Interviewer: How can a binder cover exposed hydrophobic side chains when they sit among charged ones? This site on a cupin domain-containing protein from a Gammaproteobacteria bacterium poses that problem for an 86-residue minibinder.

The target is: MSKTSRPHLIRAAEIKALPEQQHLHQFNRRAVRMTRGLGTAAGLERIGIHLIRLPPGHDSTQFHSHSADEEFIYILEGRAIAEIGDLECEVGPGDFIGLPVPSPAHNLRNSFAEDCHYLVGGERNPLDVVDYPRIRRSMLKRPRRWVNWDDLNEID

The starting binder is: MTIEEIKKRLQVGQVKMIIWKAMIAEDERHLAFGPAGAADPNDKRTPEQLEADVADLKDLLQGVQDDFAYFYPKYKQMKKEEAAAQ

Backbone model:
Amino acid sequence: MSKTSRPHLIRAAEIKALPEQQHLHQFNRRAVRMTRGLGTAAGLERIGIHLIRLPPGHDSTQFHSHSADEEFIYILEGRAIAEIGDLECEVGPGDFIGLPVPSPAHNLRNSFAEDCHYLVGGERNPLDVVDYPRIRRSMLKRPRRWVNWDDLNEID
Amino acid sequence: MTIEEIKKRLQVGQVKMIIWKAMIAEDERHLAFGPAGAADPNDKRTPEQLEADVADLKDLLQGVQDDFAYFYPKYKQMKKEEAAAQ
């Protein structure tokens, strides 16, 4: 699809009118978020950008780290608990999380009564491997497949 | 770091080494044979893009190899000490 057929400017009212799509994480039943894809709507191919509504009681994803994709999160409304490596802290409107490579595994949890709204962006690098240390799995991008760490050779 | 944390780091490193070596081999075949060597017939990367990706893959591979070389002797020593303490 040609980038020239996509708008460069998408007004706030147009964004609010986009239907939210539910995103579930296969390996974390708490990971339920509502997503509006801004990057794709504007024709971005190398950067993923989404507006997220994270409901109370849910996680943004499964605790993970990227080998190649840089990622950021910018909080717009509400609060969440950010897990970044061993750090656990409350984040709220105006807070920014930058995740260069390498960076610790991370996740957001909404332990509060109201929705948390944030902008998330990241690279779409096919060289990336995403590690999920708490469930001992990795996601490959090329080709897309899950690898269970329990299936790997022992270290010796 | 604990023995288990280092073990996990080494296991993850092995996965990355395997995967990035495979991608390097695929992309080098694509460079050498052109479109006939591409694993994905829809791969539209130019030779210049392929060369850049191979360079990036080699840097990623080197990084994880260095990490493994640093932590593996430490893991082996800790395993030896653990066994001696039984």
């Amino acid at each position: 699809m040609s980038k020239t057929s996509r708008p460069h400017l998408i007004r706030a009212a147009e964004i609010k009118a986009l239907p939210e799509q539910q995103h579930l994480h296969q390996f974390n039943r708490r990971a339920v978020r509502m997503t509006r894809g801004l990057g794709t709507a504007a024709g971005l191919e190398r950067i993923g950008i989404h507006l997220i509504r994270l409901p109370p009681g849910h996680d943004s994803t499964q605790f993970h780290s990227h080998s190649a994709d840089e990622e950021f999160i910018y909080i717009l409304e509400g609060r969440a608990i950010a897990e970044i490596g061993d750090l656990e802290c409350e984040v709220g409107p105006g807070d920014f999380i930058g995740l260069p490579v390498p960076s610790p595994a991370h996740n957001l949890r909404n332990s509060f009564a109201e929705d948390c709204h944030y902008l998330v962006g990241g690279e779409r690098n096919p060289l990336d491997v995403v590690d999920y240390p708490r469930i001992r799995r990795s996601m490959l991008k090329r080709p897309r497949r899950w690898v269970n760490w329990d299936d790997l050779n022992e270290i010796d | 770091m604990t023995i288990e944390e280092i073990k996990k780091r080494l296991q993850v490193g092995q996965v990355k080494m395997i995967i990035w070596k495979a991608m390097i081999a695929e992309d080098e075949r694509h460079l050498a044979f052109g479109p006939a060597g591409a694993a994905d017939p829809n791969d539209k990367r130019t030779p210049e893009q392929l060369e850049a990706d191979v360079a990036d893959l080699k840097d990623l591979l080197q990084g994880v190899q260095d990490d493994f070389a640093y932590f593996y002797p430490k893991y082996k020593q800790m395993k030896k000490e653990e066994a001696a303490a039984q």

Designer: All structures and binding effects here are inferred by computation, not measured. The binder's first helix lies across the target's strands and loops, meeting Trp149, Ile155, Leu140 and Arg142. Its second helix reaches target Leu127 and Ile155.

Interviewer: What do L57Y and L60P do in the second helix?

Designer: This variant is predicted to bind far worse. Binder Leu57 originally rests on target Leu127, which Leu60 only grazes. No reliable pose emerges afterward. Proline may disrupt the helix, but the two effects cannot be separated.

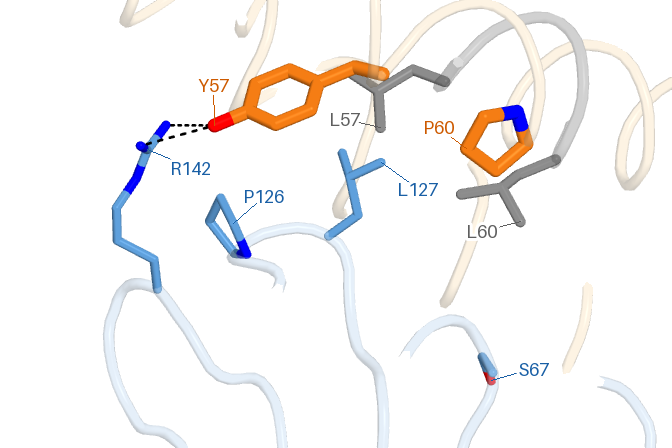
L57Y and L60P near target Ser67, Pro126, Leu127 and Arg142, with old side chains gray, new ones orange and target residues blue. Dashes in these pictures mark polar contacts in a single prediction; the text counts only contacts that most of the models share.

Interviewer: And L57F with K76L?

Designer: The pair is predicted to be very harmful. It alters the contact with target Leu127 and removes a lysine near target Asp156. The binder's placement becomes uncertain, leaving the cause unclear.

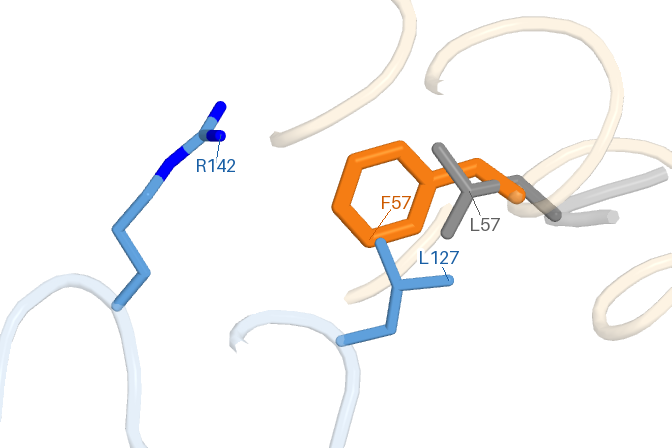
L57F beside target Leu127 and Arg142.

Interviewer: Suppose L57F comes with D56R instead?

Designer: That is predicted to diminish binding. Binder Asp56 only brushes target Leu127, beside Leu57's firmer contact. Reversed charge or aromatic bulk could be responsible, but there is no dependable pose to inspect.

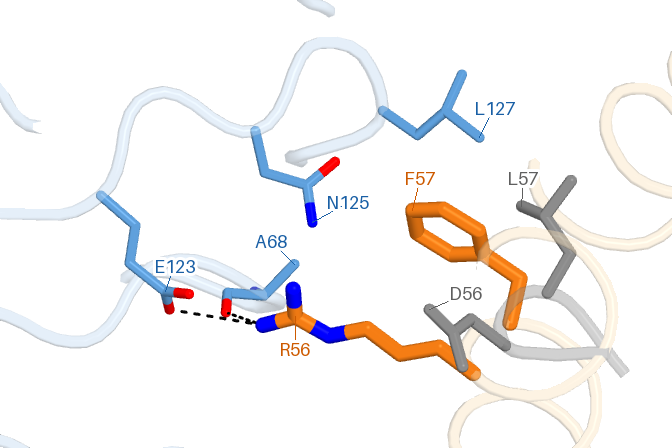
D56R and L57F with target Ala68, Glu123, Asn125 and Leu127.

Interviewer: What about R45W, in the binder's loop?

Designer: It is predicted to bind worse. Tryptophan replaces a like charge near target Arg142 and lies against that arginine, which also gains a salt bridge with binder Asp53. However, binder Glu26 loses its own bridge there, and binder Trp20 loses a hydrogen bond to the target's Leu127 backbone. Those losses may outweigh the gains.

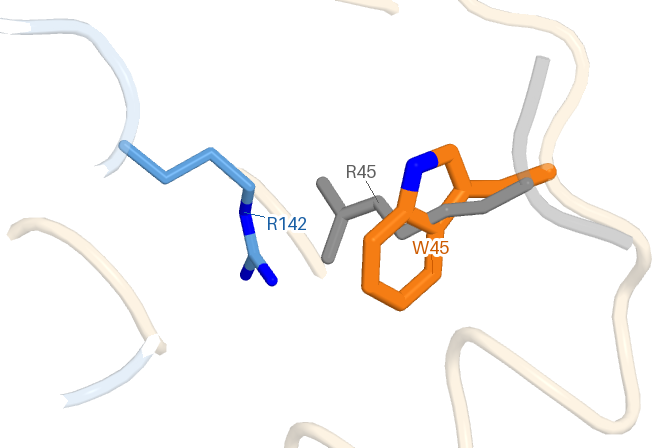
R45W near target Arg142, with the old binder laid onto the new pose.

Interviewer: How do I19S and M23Q fare in the first helix?

Designer: They are predicted to diminish binding sharply. Binder Ile19 originally covers target Leu140, and binder Met23 leans on target Arg142. With both made polar, no trustworthy pose remains, perhaps because too much hydrophobic contact is gone.

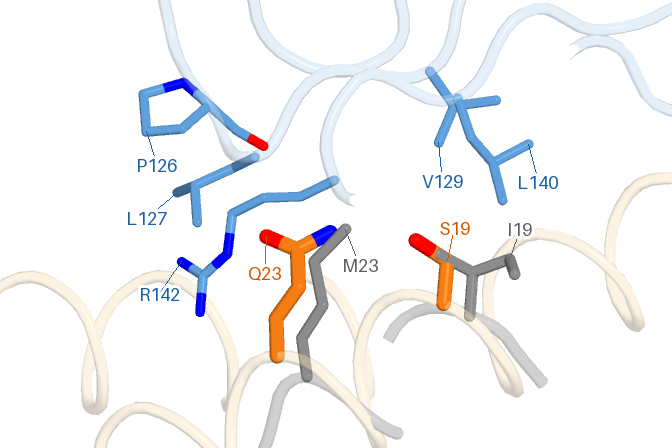
I19S and M23Q near target Leu127, Val129, Leu140 and Arg142.

Interviewer: What happens with L10F and L57G?

Designer: The variant is predicted to bind worse. The two leucines touch target Ile155 and Leu127 respectively, and their replacements cannot be placed with confidence. Glycine removes a side chain and may loosen the helix, though phenylalanine could also contribute.

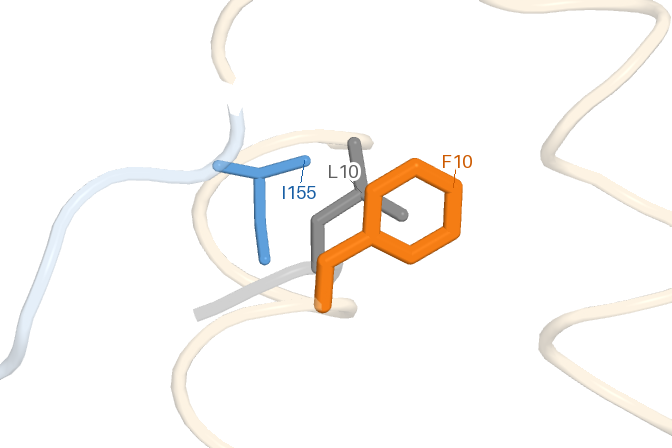
L10F beside target Ile155.

Interviewer: And Q11Y alone?

Designer: That swap is predicted to be harmful. Binder Gln11 already touches target Ile155. Tyrosine keeps that contact, hydrogen-bonds to the same residue's backbone and reaches target Glu154, so the contacts do not explain the result.

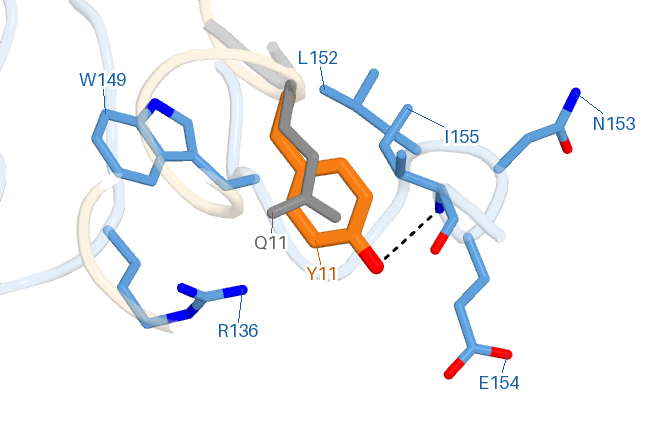
Q11Y among target Trp149, Leu152, Asn153, Glu154 and Ile155.

Interviewer: Still on the starting design, what do K8R and V15A do?

Designer: Together they are predicted to boost binding, and both carry forward. Binder Arg8 keeps lysine's contact with target Trp149 and adds a salt bridge to target Asp150, despite approaching the target's positive Arg136. Binder Ala15 largely withdraws from target Leu152, while binder Phe68 gains contact with target Ile155. The bridge may help, but neither swap is isolated.

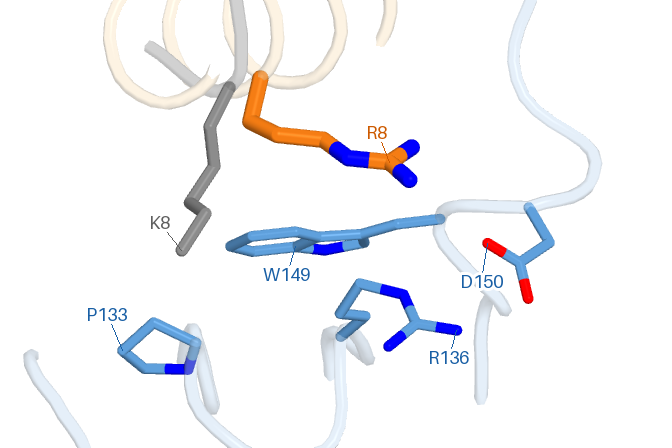
K8R with target Pro133, Arg136, Trp149 and Asp150.

Interviewer: What comes of adding I18A and M23D?

Designer: This variant is predicted to bind better and becomes the best design so far. Binder position 18 has no lasting target contact either way. Asp23 lies against target Arg142 as methionine does, but adds a salt bridge. That plausibly offsets losing binder Trp20's hydrogen bond to target Leu127, although I18A may contribute.

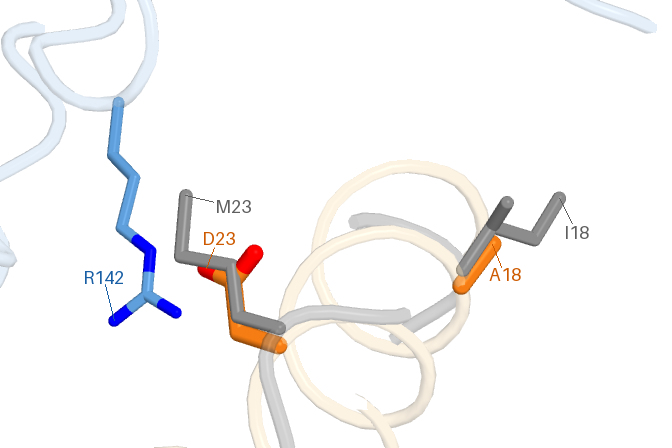
M23D and I18A, shown with target Arg142.

Interviewer: How about E26R with K76N?

Designer: Those swaps are predicted to be very harmful. Binder Glu26 and Lys76 form salt bridges with target Arg142 and Asp156 respectively, and both bridges disappear. Binder Asp23 also loses hold of Arg142. The loss of complementary charges is a likely explanation.

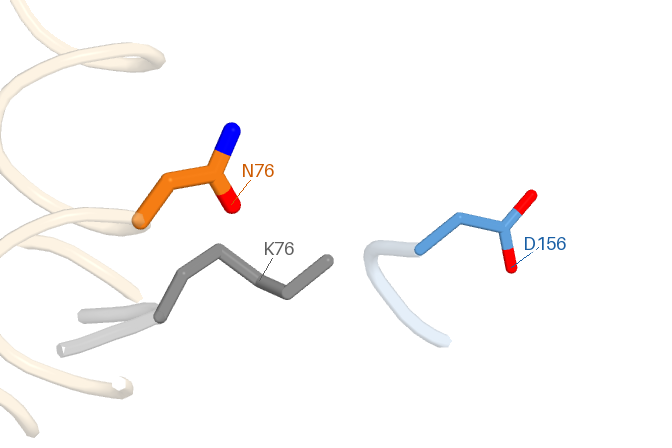
K76N beside target Asp156.

Interviewer: What do K16H and L60V do together?

Designer: They are predicted to diminish binding. Binder Lys16 hydrogen-bonds to target Ser67, touches Val129 and pairs with Asp131. The shorter, mostly neutral histidine meets target Leu140 instead. Binder position 60 leaves target Ala68 and only skims Leu127 and Arg142. The pose shifts, moving binder Trp20 from target Ser67 to Arg142.

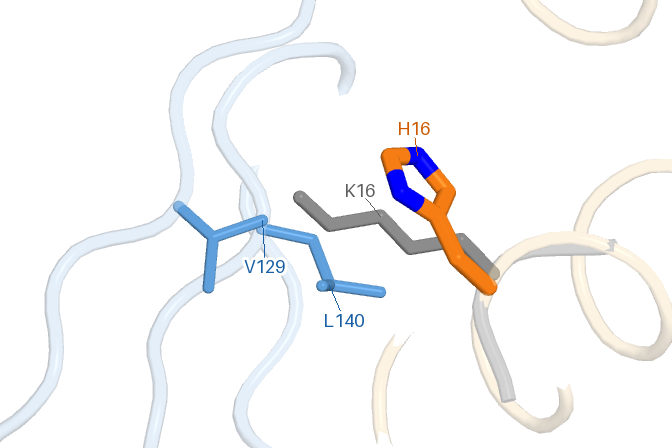
K16H near target Val129 and Leu140, with the old binder laid onto the new pose.

Interviewer: And K16H by itself?

Designer: It too is predicted to bind worse. The pose again shifts, with binder His16 touching target Leu140 and hydrogen-bonding to the Arg142 backbone. The new contacts apparently do not repay losing lysine's salt bridge, along with the contacts of binder Val12 and Ile19 with target Trp149 and Leu140.

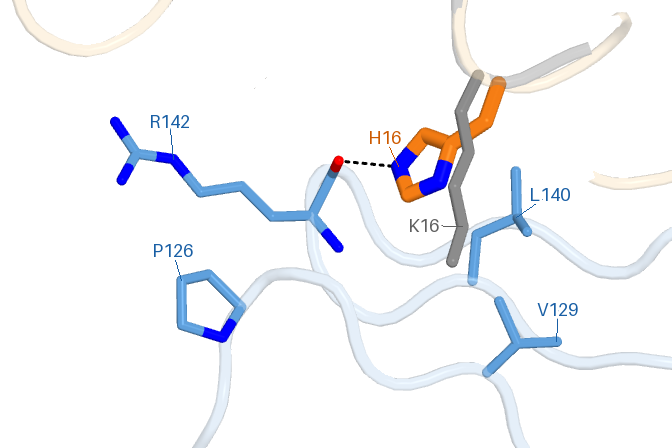
K16H near target Pro126, Val129, Leu140 and Arg142, with the old binder overlaid on the new pose.

Interviewer: Where do D23Q and L57M lead?

Designer: To a variant predicted to bind far worse. Binder Met57 preserves the contact with target Leu127, but Gln23 offers target Arg142 a hydrogen bond in place of a salt bridge. Binder Glu26 and Lys76 lose their bridges too. This suggests charge matters at position 23, without clearing L57M.

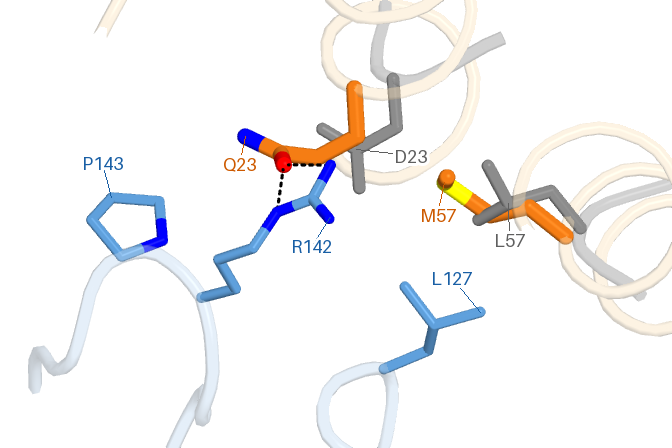
D23Q and L57M with target Leu127, Arg142 and Pro143.

Interviewer: What if K16H is paired with W20L?

Designer: The pair is predicted to be helpful, and both swaps are kept. The pose shifts, and binder His16 again trades lysine's partners for target Leu140 and the Arg142 backbone. Binder Leu20 gives up tryptophan's contacts with target Ser67 and Val129, sitting lightly by Arg142 and Pro143. Since K16H alone is predicted to be harmful, W20L makes the difference in this setting, perhaps because a smaller side chain suits the shifted helix.

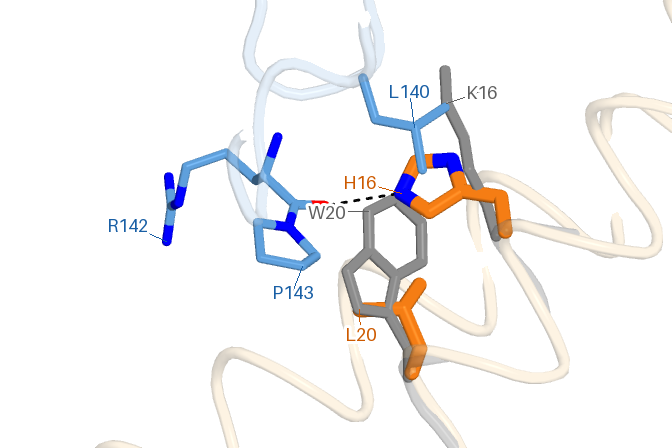
K16H and W20L near target Leu140, Arg142 and Pro143, with the old binder laid onto the new pose.

Interviewer: And L60V on the best design so far?

Designer: It is predicted to boost binding and is retained. Binder Leu60 touches target Pro126, Leu127 and Arg142, and valine keeps the latter two. Binder Leu20 settles onto target Pro143, while binder Asp23 and Asp56 gain salt bridges to target Arg145 and Arg142 respectively. Valine may allow a closer fit. The earlier variant with His16 and Val60 still has Trp20, so the combination seems to depend on Leu20.

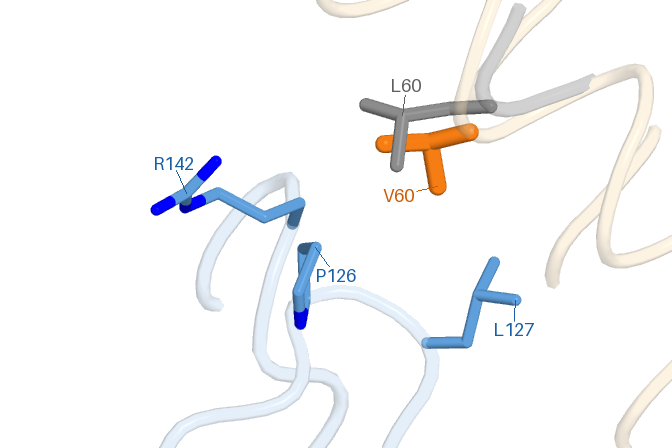
L60V beside target Pro126, Leu127 and Arg142.

Interviewer: Which design comes out best overall?

Designer: The one carrying K8R, V15A, K16H, I18A, W20L, M23D and L60V. It is predicted to bind far better than the start, with a confidently modelled interface.

Its sequence is: MTIEEIKRRLQVGQAHMAILKADIAEDERHLAFGPAGAADPNDKRTPEQLEADVADLKDVLQGVQDDFAYFYPKYKQMKKEEAAAQ

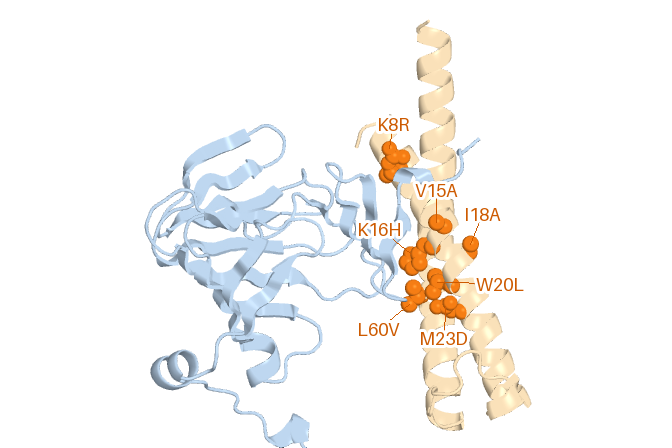
The whole final complex, with the target pale blue, the binder pale orange and side chains that differ from the start as orange spheres.

Interviewer: So what does this target want from a binder?

Designer: The predictions favor enclosing target Ile155 with binder Leu10, Gln11, Gln14 and the aromatic Phe68, Tyr72 and Tyr75, while the long side chain of binder Arg8 lies on target Trp149. In the middle, they favor binder His16, Leu20 and Val60 as a compact set against target Leu140, Pro143 and Leu127. Acids at binder positions 23 and 56 complement target Arg145 and Arg142.

They disfavor tyrosine at binder position 11, tryptophan at 45, and His16 alongside Trp20. Variants that strip away several salt bridges, put proline or glycine in the second helix, or replace binder Leu57 are also predicted to bind worse, though that evidence comes entirely from paired swaps.